# Fitting an antibody Fv to a helix on a monooxygenase

A leucine juts from a short, acidic helix near the end of the target, a monooxygenase sequence, and both chains of an antibody Fv gather around it.

Target sequence: MSSTEEQAFDYVGIALGRSVEGDALAEALAEGEGVELVPQASYWEVKARGRLRLDFEELSEATGLDVDSELIQVLMSTYYGRMVNTDEAILLFHDPLEAMEYM

Starting design: VH: QVQLQESGPGLVAPSQSLSITCTVSGFSLTSNFVNWVRQPPGKGLEWLGMIFSKGRKFYNSALKSRLSISKDNSKSQVFLKMNSLHTDDTARYYCARYLKISLDYWGQGTTLTVSS VL: DIVLTQSPASLSASVGETVTITCRASGNLEGYVAWYQQKQGKSPQLLVYSAALLADGVPSRFSGSGSGTQYSLKINSLQPEDFGSYYCQHVSDGSLTFGGGTKLEIK

In silico complex, binder last:
Amino acid sequence: MSSTEEQAFDYVGIALGRSVEGDALAEALAEGEGVELVPQASYWEVKARGRLRLDFEELSEATGLDVDSELIQVLMSTYYGRMVNTDEAILLFHDPLEAMEYM
Amino acid sequence: QVQLQESGPGLVAPSQSLSITCTVSGFSLTSNFVNWVRQPPGKGLEWLGMIFSKGRKFYNSALKSRLSISKDNSKSQVFLKMNSLHTDDTARYYCARYLKISLDYWGQGTTLTVSS
Amino acid sequence: DIVLTQSPASLSASVGETVTITCRASGNLEGYVAWYQQKQGKSPQLLVYSAALLADGVPSRFSGSGSGTQYSLKINSLQPEDFGSYYCQHVSDGSLTFGGGTKLEIK
Repeated sequence: MSSTEEQAFDYVGIALGRSVEGDALAEALAEGEGVELVPQASYWEVKARGRLRLDFEELSEATGLDVDSELIQVLMSTYYGRMVNTDEAILLFHDPLEAMEYM
Repeated sequence: QVQLQESGPGLVAPSQSLSITCTVSGFSLTSNFVNWVRQPPGKGLEWLGMIFSKGRKFYNSALKSRLSISKDNSKSQVFLKMNSLHTDDTARYYCARYLKISLDYWGQGTTLTVSS
Repeated sequence: DIVLTQSPASLSASVGETVTITCRASGNLEGYVAWYQQKQGKSPQLLVYSAALLADGVPSRFSGSGSGTQYSLKINSLQPEDFGSYYCQHVSDGSLTFGGGTKLEIK
């Protein structure tokens, strides 16, 4: 914890169910800078401070799957933050105004 | 070092237009949002509007018909224009950087007096 | 549109006392709350963001708290330099709103 922050309220994240596809996505996302992978009993929690980008092309290359918005939303049980779907990625933002710049 | 500095005309007659320039340094307008806020003498803070990194703009709904915000990214300048000035538009006008759901750096402000 | 109501509008306190300033909202603020200090003749300065996180350089005697529709700024062990006005602020989609302010006078 830095000397200027006592608690981080600005995490965003997703819960990915444990499966072949869910595990692959979680592991691929965890390679990203600032992305934390937290194992839970029946799912992976993938989180980051401020924002998280689920890039379809990058995830497809890393996992060997055909990753798109539909696949991610099938595998994701819940999320926290402001979600924006684009043609290239799912984005999560803590800051509502950052999310609005994509809307 | 993040800095914002406002410059404006100081004194303007009623019914005229206000133009204020915010010059920024230490951050890029292509990756940051800037807000305008005013404060009438002895009164509280009133948000006027903001301009996003990509140029999208939002305004205080009560003032929207008279406000225009624009920017020049290459000059590191944000502009506030207000038309049809009234004497109750007399205030100190600030620009401020938006970050993490707050206004973390403010300019010193520039005083506008609207008087005949 | 969300309305922010600060209380009290003004207060006087002695050095060393603890004071609390409250910001109430007409709707859920989701923790998107900041607090500012403004000394006479100066620009506002950020104290707290995200309801409870201290801005850089802000003394630990300041703390923010709250949830839902009610948020507070607490100043422990009040110092002479804490005299001034305090504002809460909320960000919603496409807008930013300030509370009416609280003037803190040192006895």

All structures here are computer predictions, and every outcome is calculated from the modelled interface rather than measured. Binder residues carry H: for the heavy chain or L: for the light chain, while target residues have no prefix. Numbering runs sequentially along each chain. Each mutant is built on and compared with the working design, the best one so far, and its swaps are kept only where stated.

## The loops around the helix

Q: H:Ile101 lies against His94, Asp95 and Pro96, L:Tyr32 touches Pro96 and hydrogen-bonds to the His94 backbone, and L:Asp56 has no regular partner. What do H:Ile101Tyr, L:Tyr32Asn and L:Asp56Ser do together?

A: The calculation strongly disfavors them. It finds no reliable placement for the Fv, so the new contacts are unknown. Enlarging one neighbor of Pro96 while making another small and polar may spoil the fit.

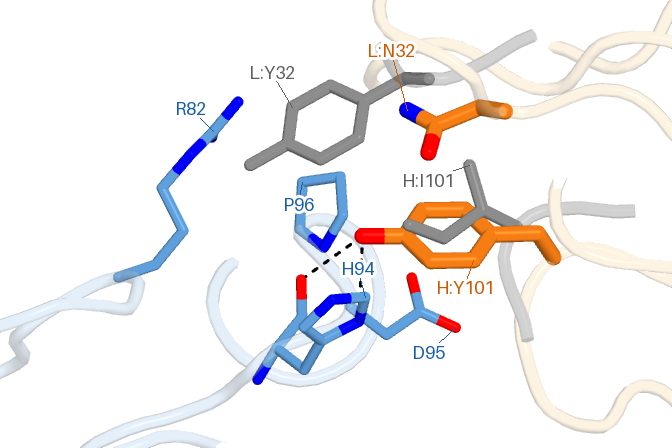
H:Ile101Tyr and L:Tyr32Asn, with old side chains in gray, new ones in orange, and target Arg82, His94, Asp95 and Pro96 in blue. Throughout, dashed lines are the polar contacts of just the one model drawn; some don't hold up in repeat predictions, and the text doesn't count them.

Q: H:Lys54 rests on Glu101 and bonds to it through its backbone, L:Tyr32 meets His94 and Pro96, and framework residue L:Tyr49 makes no lasting contact. How does a mutant with H:Lys54Tyr, L:Tyr32Asp and L:Tyr49Arg fare?

A: It is predicted to bind worse. H:Tyr54 preserves the Glu101 contacts, L:Asp32 pairs with Arg82 and bonds to His94, and L:Arg49 pairs with Asp10. The new salt bridges may not repay uncovering Pro96 and placing a positive charge near the target's own Arg49.

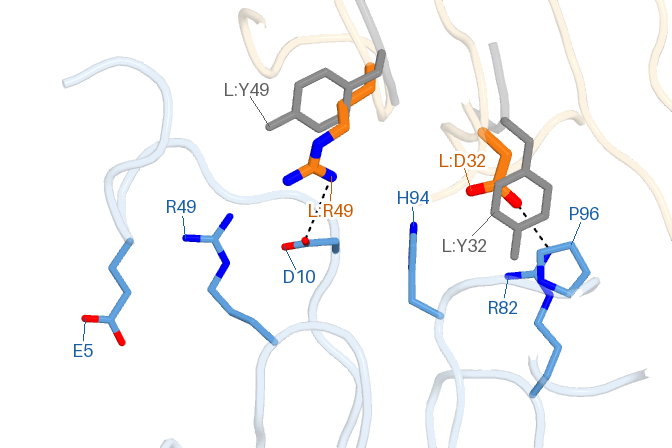
L:Tyr32Asp and L:Tyr49Arg with target Asp10, Arg49, Arg82, His94 and Pro96.

Q: H:Tyr98 hydrogen-bonds to Asp95 and presses against it and Leu97, L:Leu53 touches Phe9, and L:Tyr49 is unengaged. What follows from H:Tyr98Ala, L:Tyr49His and L:Leu53Gln?

A: These swaps are expected to reduce affinity sharply, and no trustworthy complex emerges. Losing the central ring and hydroxyl of H:Tyr98 is a plausible cause, though that swap is never tested alone.

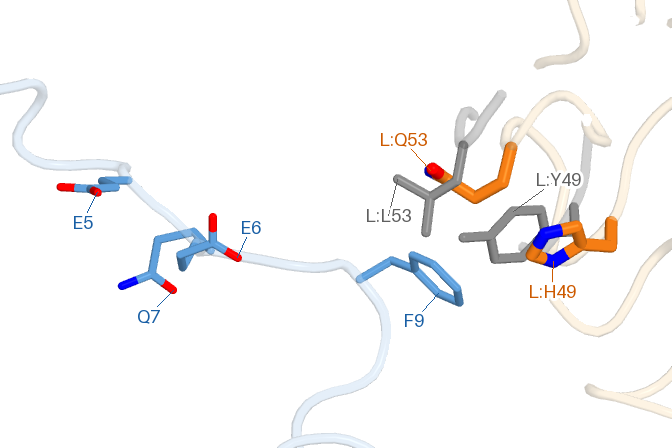
L:Leu53Gln and L:Tyr49His beside target Glu5, Glu6, Gln7 and Phe9.

Q: H:Phe52 spans Leu97, Met100 and Glu101, the H:Ser53 backbone bonds to Glu101, and L:Ser50 grazes Phe9 and His94. What about H:Phe52Trp, H:Ser53Leu and L:Ser50Ala?

A: Predicted binding is far worse, and the docking is too uncertain to show contacts. Larger side chains at adjacent CDR-H2 positions may crowd the helix.

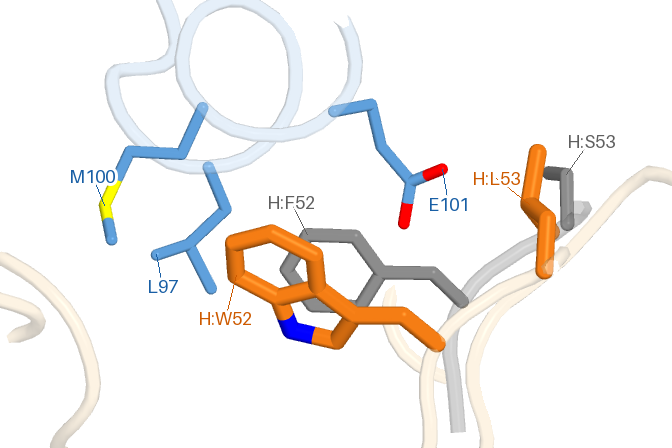
H:Phe52Trp and H:Ser53Leu with target Leu97, Met100 and Glu101.

Q: H:Phe52 covers Leu97, Met100 and Glu101, while H:Ile101 covers His94 through Pro96. What happens with H:Phe52Leu and H:Ile101Thr?

A: The pair is expected to enhance affinity, and both swaps enter the working design. H:Leu52 touches only Glu101, while H:Thr101 sits against Asp95 and bonds to it through its backbone. Smaller side chains may let the loops settle more comfortably, but either swap could be responsible.

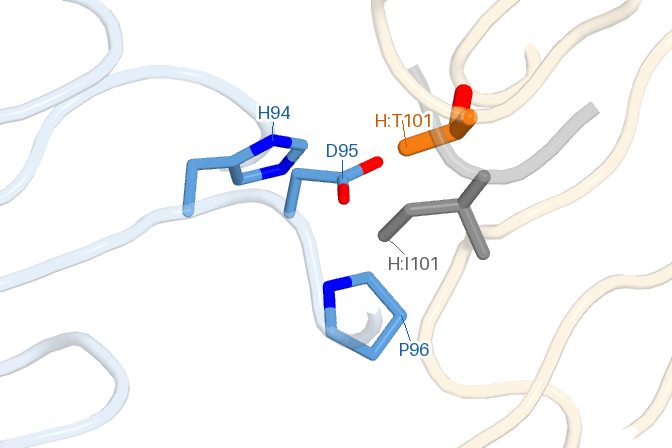
H:Ile101Thr beside target His94, Asp95 and Pro96.

## Arg82 and the flanks of the helix

Q: L:Ala51 now touches Phe9, and L:Ser92 only brushes Pro96 and Leu97. How are L:Ala51Asp and L:Ser92Trp received?

A: They are disfavored by the calculation. L:Trp92 reaches Arg82 and Pro96, and L:Ser50 gains a bond to His94, but L:Asp51 leaves Phe9 and L:Glu30 loses its salt bridge to Arg82. The indole may disturb that pairing, and a carboxylate is probably a poor partner for a phenyl ring.

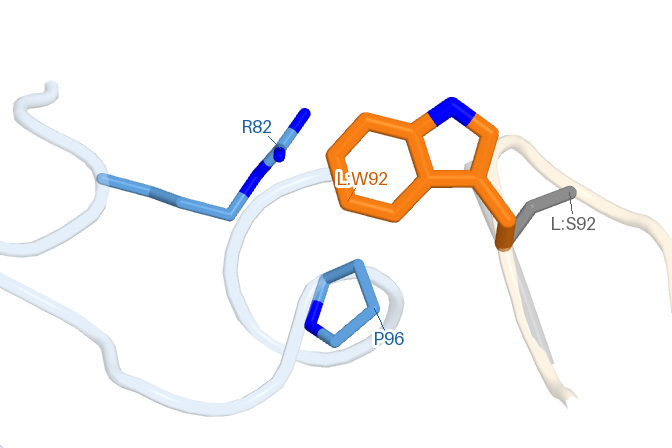
L:Ser92Trp with target Arg82 and Pro96.

Q: H:Phe33 contacts Leu97, Glu98 and Glu101, H:Ser53 bonds to Glu101 by backbone and side chain, and H:Arg56 bonds to the Met100 and Met103 backbones. What comes of H:Phe33Leu, H:Ser53Ile and H:Arg56Thr?

A: Predicted affinity is essentially unchanged, so the working design stays. H:Leu33 keeps only Leu97, H:Thr56 disengages, and H:Thr101 loses its Asp95 bond. H:Ile53 retains the backbone bond and leans on Glu101, while H:Leu52 reaches Met100, which may offset the losses.

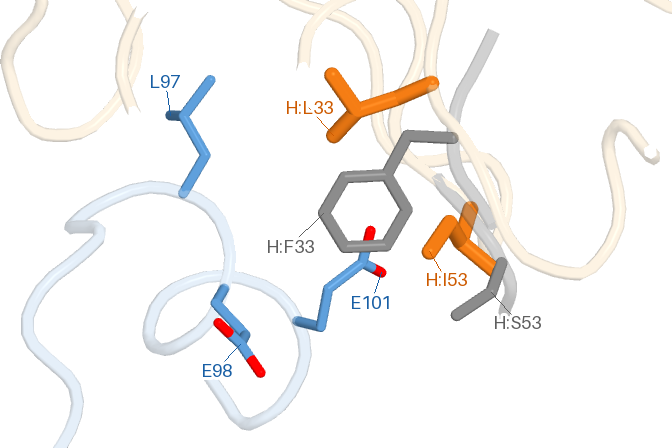
H:Phe33Leu and H:Ser53Ile near target Leu97, Glu98 and Glu101.

Q: H:Leu52 rests on Glu101, L:Ala52 skims Glu6, and L:Ser92 skims Pro96 and Leu97. Where do H:Leu52Trp, L:Ala52Ile and L:Ser92Asp lead?

A: This mutant is predicted to bind worse. H:Trp52 spreads over Leu97, Met100 and Glu101, L:Ile52 meets Phe9, and L:Asp92 hardly reaches Leu97. Meanwhile H:Ser53 loses its side-chain bond to Glu101 and H:Arg56 its bond to Met100, suggesting that the large ring displaces its neighbors.

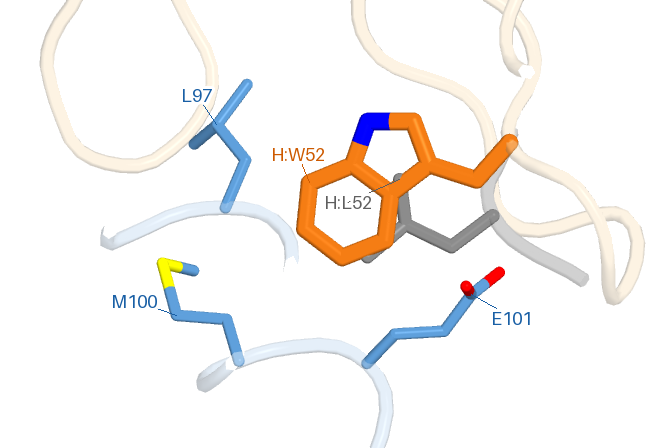
H:Leu52Trp with target Leu97, Met100 and Glu101.

Q: H:Arg56 bonds to the Met100 and Met103 backbones, L:Tyr32 touches Pro96 and bonds to Arg82 and His94, and L:Gly94 brushes Leu97 and Met100. What is the effect of H:Arg56Tyr, L:Tyr32Leu and L:Gly94Asn?

A: The calculation favors this mutant, which becomes the working design. H:Tyr56 lies on Glu101, L:Leu32 lies on Pro96, and L:Asn94 just grazes Leu97. New hydrogen bonds join H:Lys54 to the Glu101 backbone and L:Ser50 to His94, although L:Asp93 loses its Arg82 salt bridge. The swapped residues' own contacts do not explain the gain, which may be indirect.

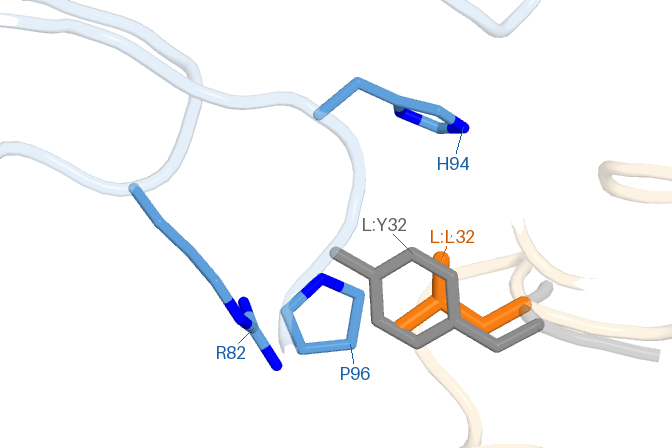
L:Tyr32Leu beside target Arg82, His94 and Pro96.

## Pro96 and the edge near Asp10

Q: L:Leu32 touches Pro96, L:Val91 touches Leu97, and L:Asp93 touches Met100. What do L:Leu32Asn, L:Val91Tyr and L:Asp93Gln bring?

A: A large drop in affinity is expected, with no dependable bound arrangement. Tyrosine may be too big beside Leu97. Both mutants carrying L:Asn32 fail to dock convincingly, hinting that Pro96 prefers a nonpolar neighbor.

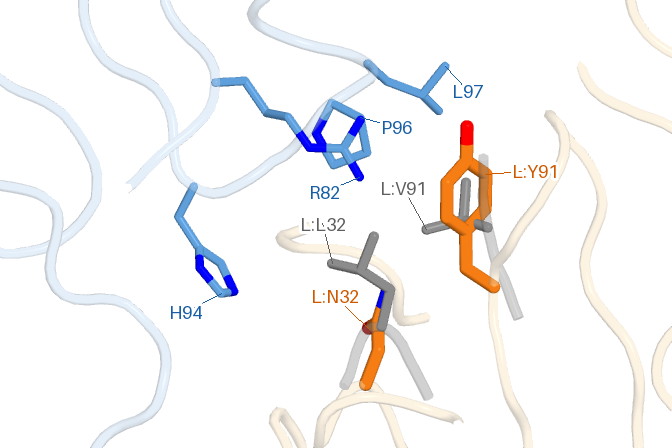
L:Val91Tyr and L:Leu32Asn with target Arg82, His94, Pro96 and Leu97.

Q: H:Phe33 meets Leu97 and Glu101, L:Leu32 meets Pro96, and L:Leu53 now meets Ala8 and Asp10. How do H:Phe33Tyr, L:Leu32Phe and L:Leu53Phe compare?

A: They are expected to reduce affinity. H:Tyr33 adds a bond to Glu101, L:Phe32 extends to His94, and L:Phe53 covers Glu6, Phe9 and Asp10. However, L:Ser50 loses its His94 bond and H:Thr101 no longer presses on Asp95, so the added bulk may unsettle that stretch.

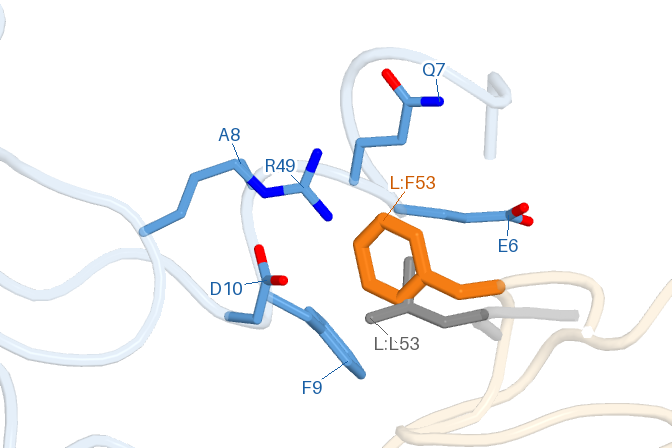
L:Leu53Phe among target Glu6, Ala8, Phe9 and Asp10.

Q: L:Ser50 bonds to His94, L:Leu53 lies against Ala8 and Asp10, and L:Asp93 against Met100. What results from L:Ser50Lys, L:Leu53Val and L:Asp93Gln?

A: Binding is predicted to worsen. L:Lys50 forms a salt bridge with Asp10 and touches His94 without bonding to it, L:Val53 falls out of contact, and L:Gln93 stays on Met100. A charge pair at the rim, where water competes, may be worth less than the contacts given up.

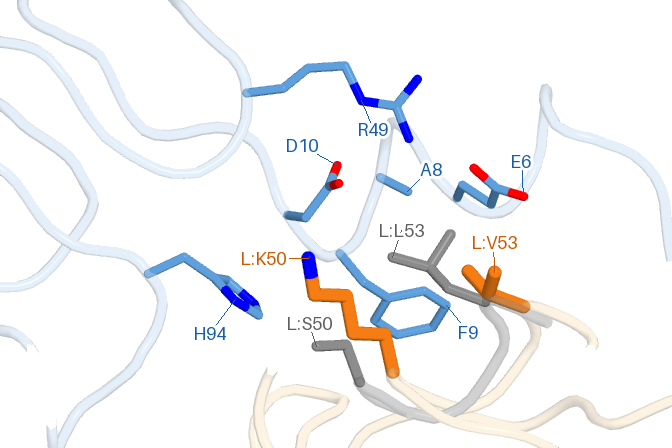
L:Ser50Lys and L:Leu53Val with target Ala8, Phe9, Asp10 and His94.

## Around Glu98 and Glu101

Q: H:Phe33 contacts Leu97 and Glu101, H:Leu52 contacts Glu101, and the H:Ser53 backbone bonds to that glutamate. What if the swaps are H:Phe33Leu, H:Leu52Pro and H:Ser53Ala?

A: The calculation disfavors the set. H:Ala53 keeps the backbone bond and H:Gly55 adds another, but H:Leu33 touches only Leu97 and H:Pro52 scarcely reaches Glu101. H:Met50 leaves Leu97, while H:Lys54 and H:Tyr56 shed contacts with Glu101, possibly because proline reshapes the loop.

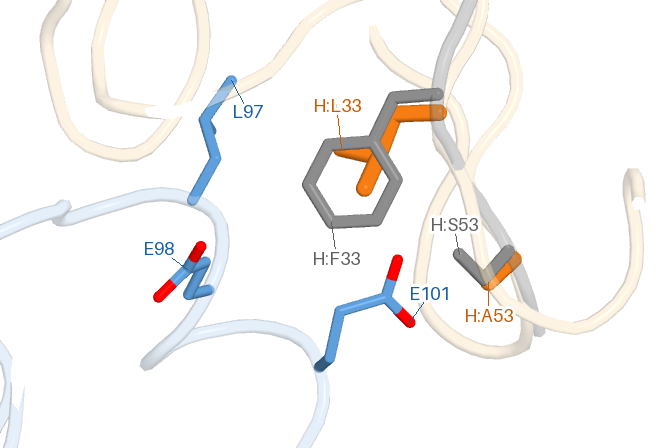
H:Phe33Leu and H:Ser53Ala beside target Leu97, Glu98 and Glu101.

Q: H:Phe33 again starts on Leu97 and Glu101, with the H:Ser53 backbone and the H:Tyr56 ring also meeting Glu101. How do H:Phe33Lys, H:Ser53Asn and H:Tyr56Arg turn out?

A: The mutant is predicted to bind better and takes over as the working design. H:Lys33 keeps the ring's contacts and forms salt bridges with Glu98 and Glu101. H:Asn53 retains the backbone bond and nestles against Glu101, H:Arg56 bonds to the Met103 backbone, and L:Asp93 regains Arg82. Lysine plausibly suits this spot by offering hydrocarbon to the leucine and charge to the glutamates, though its share is not isolated.

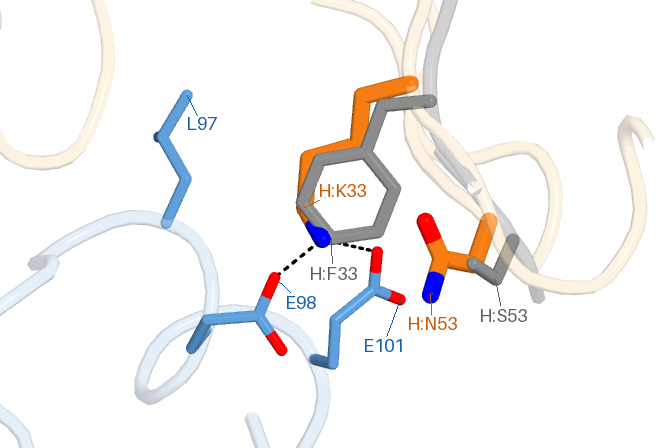
H:Phe33Lys and H:Ser53Asn with target Leu97, Glu98 and Glu101.

Q: H:Lys33 touches Leu97 and pairs with Glu98 and Glu101, L:Ser50 bonds to His94, and L:Ala51 touches Phe9. What do H:Lys33Tyr, L:Ser50Asp and L:Ala51Ile change?

A: Affinity is expected to fall. H:Tyr33 stays against the helix and bonds to the Leu97 backbone, but cannot form salt bridges. L:Asp50 keeps the His94 bond while sitting near Asp10, L:Ile51 stays on Phe9, and L:Asp93 loses Arg82. Poorer charge matching is the likely cost.

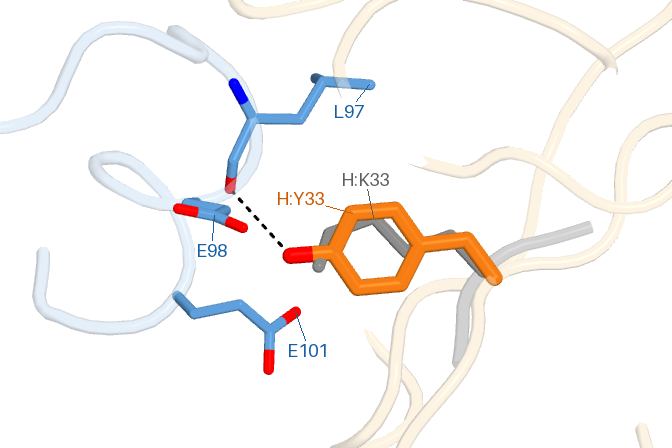
H:Lys33Tyr near target Leu97, Glu98 and Glu101.

Q: H:Leu52 leans on Glu101, and H:Asn53 and H:Lys54 hydrogen-bond to it. What is the verdict on H:Leu52His, H:Asn53Ala and H:Lys54Tyr?

A: They are heavily disfavored by the calculation. H:His52 shifts to Leu97, H:Ala53 and H:Tyr54 lose their hold, and H:Lys33 parts from Glu98. The same alanine and tyrosine each keep their backbone bond in other mutants, so the histidine or the combination probably pulls the loop away.

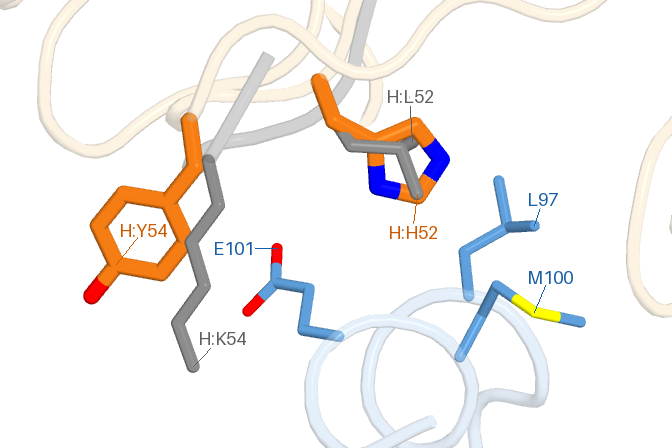
H:Leu52His and H:Lys54Tyr with target Leu97, Met100 and Glu101.

## CDR-L2 between Phe9 and His94

Q: L:Ser50 bonds to His94, and L:Ala52 rests on Phe9. What happens with L:Ser50Leu and L:Ala52Ile?

A: The pair is expected to reduce affinity. L:Leu50 trades the His94 bond for contact with Asp10, and L:Ile52 touches Glu6 and Phe9. L:Leu53 loses Asp10 and L:Asp93 loses Arg82, suggesting that bulk here shifts the light chain.

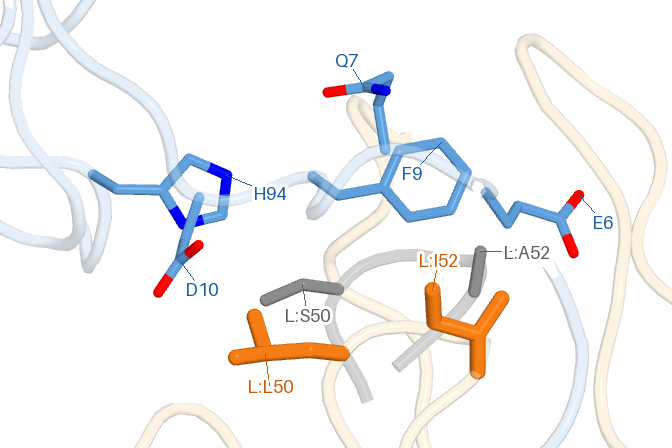
L:Ser50Leu and L:Ala52Ile beside target Glu6, Phe9, Asp10 and His94.

## The whole interface

The best design overall carries H:Phe33Lys, H:Phe52Leu, H:Ser53Asn, H:Ile101Thr, L:Tyr32Leu and L:Gly94Asn, with the original H:Arg56 restored. It is predicted to bind far better than the start, and its interface is modelled with confidence.

Final design: VH: QVQLQESGPGLVAPSQSLSITCTVSGFSLTSNKVNWVRQPPGKGLEWLGMILNKGRKFYNSALKSRLSISKDNSKSQVFLKMNSLHTDDTARYYCARYLKTSLDYWGQGTTLTVSS VL: DIVLTQSPASLSASVGETVTITCRASGNLEGLVAWYQQKQGKSPQLLVYSAALLADGVPSRFSGSGSGTQYSLKINSLQPEDFGSYYCQHVSDNSLTFGGGTKLEIK

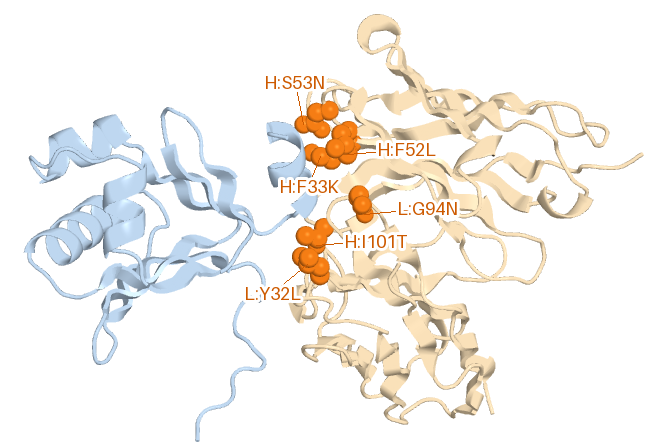
The final complex, with the target in pale blue, the binder in pale orange, and side chains that differ from the start as orange spheres.

Because the swaps come in groups, the preferences of single positions are inferences. On the acidic side of the helix, the predictions favor a long, positive side chain at H:33 for Glu98 and Glu101, a medium aliphatic one at H:52, and backbone bonds from H:53 and H:54 to Glu101. They favor keeping H:Met50, H:Tyr98 and L:Val91 around Leu97, with H:Tyr98 and the backbone of a compact H:Thr101 bonding to Asp95.

On the light chain, they favor leucine at L:32 against Pro96, serine at L:50 for His94, alanines at L:51 and L:52 beside Phe9, and acids at L:30 and L:93 facing Arg82. They disfavor mutants with tryptophan, proline or histidine at H:52, small polar residues at L:32, extra bulk in CDR-L2 or at L:91 and L:92, or a salt bridge to Asp10 gained while existing contacts are lost.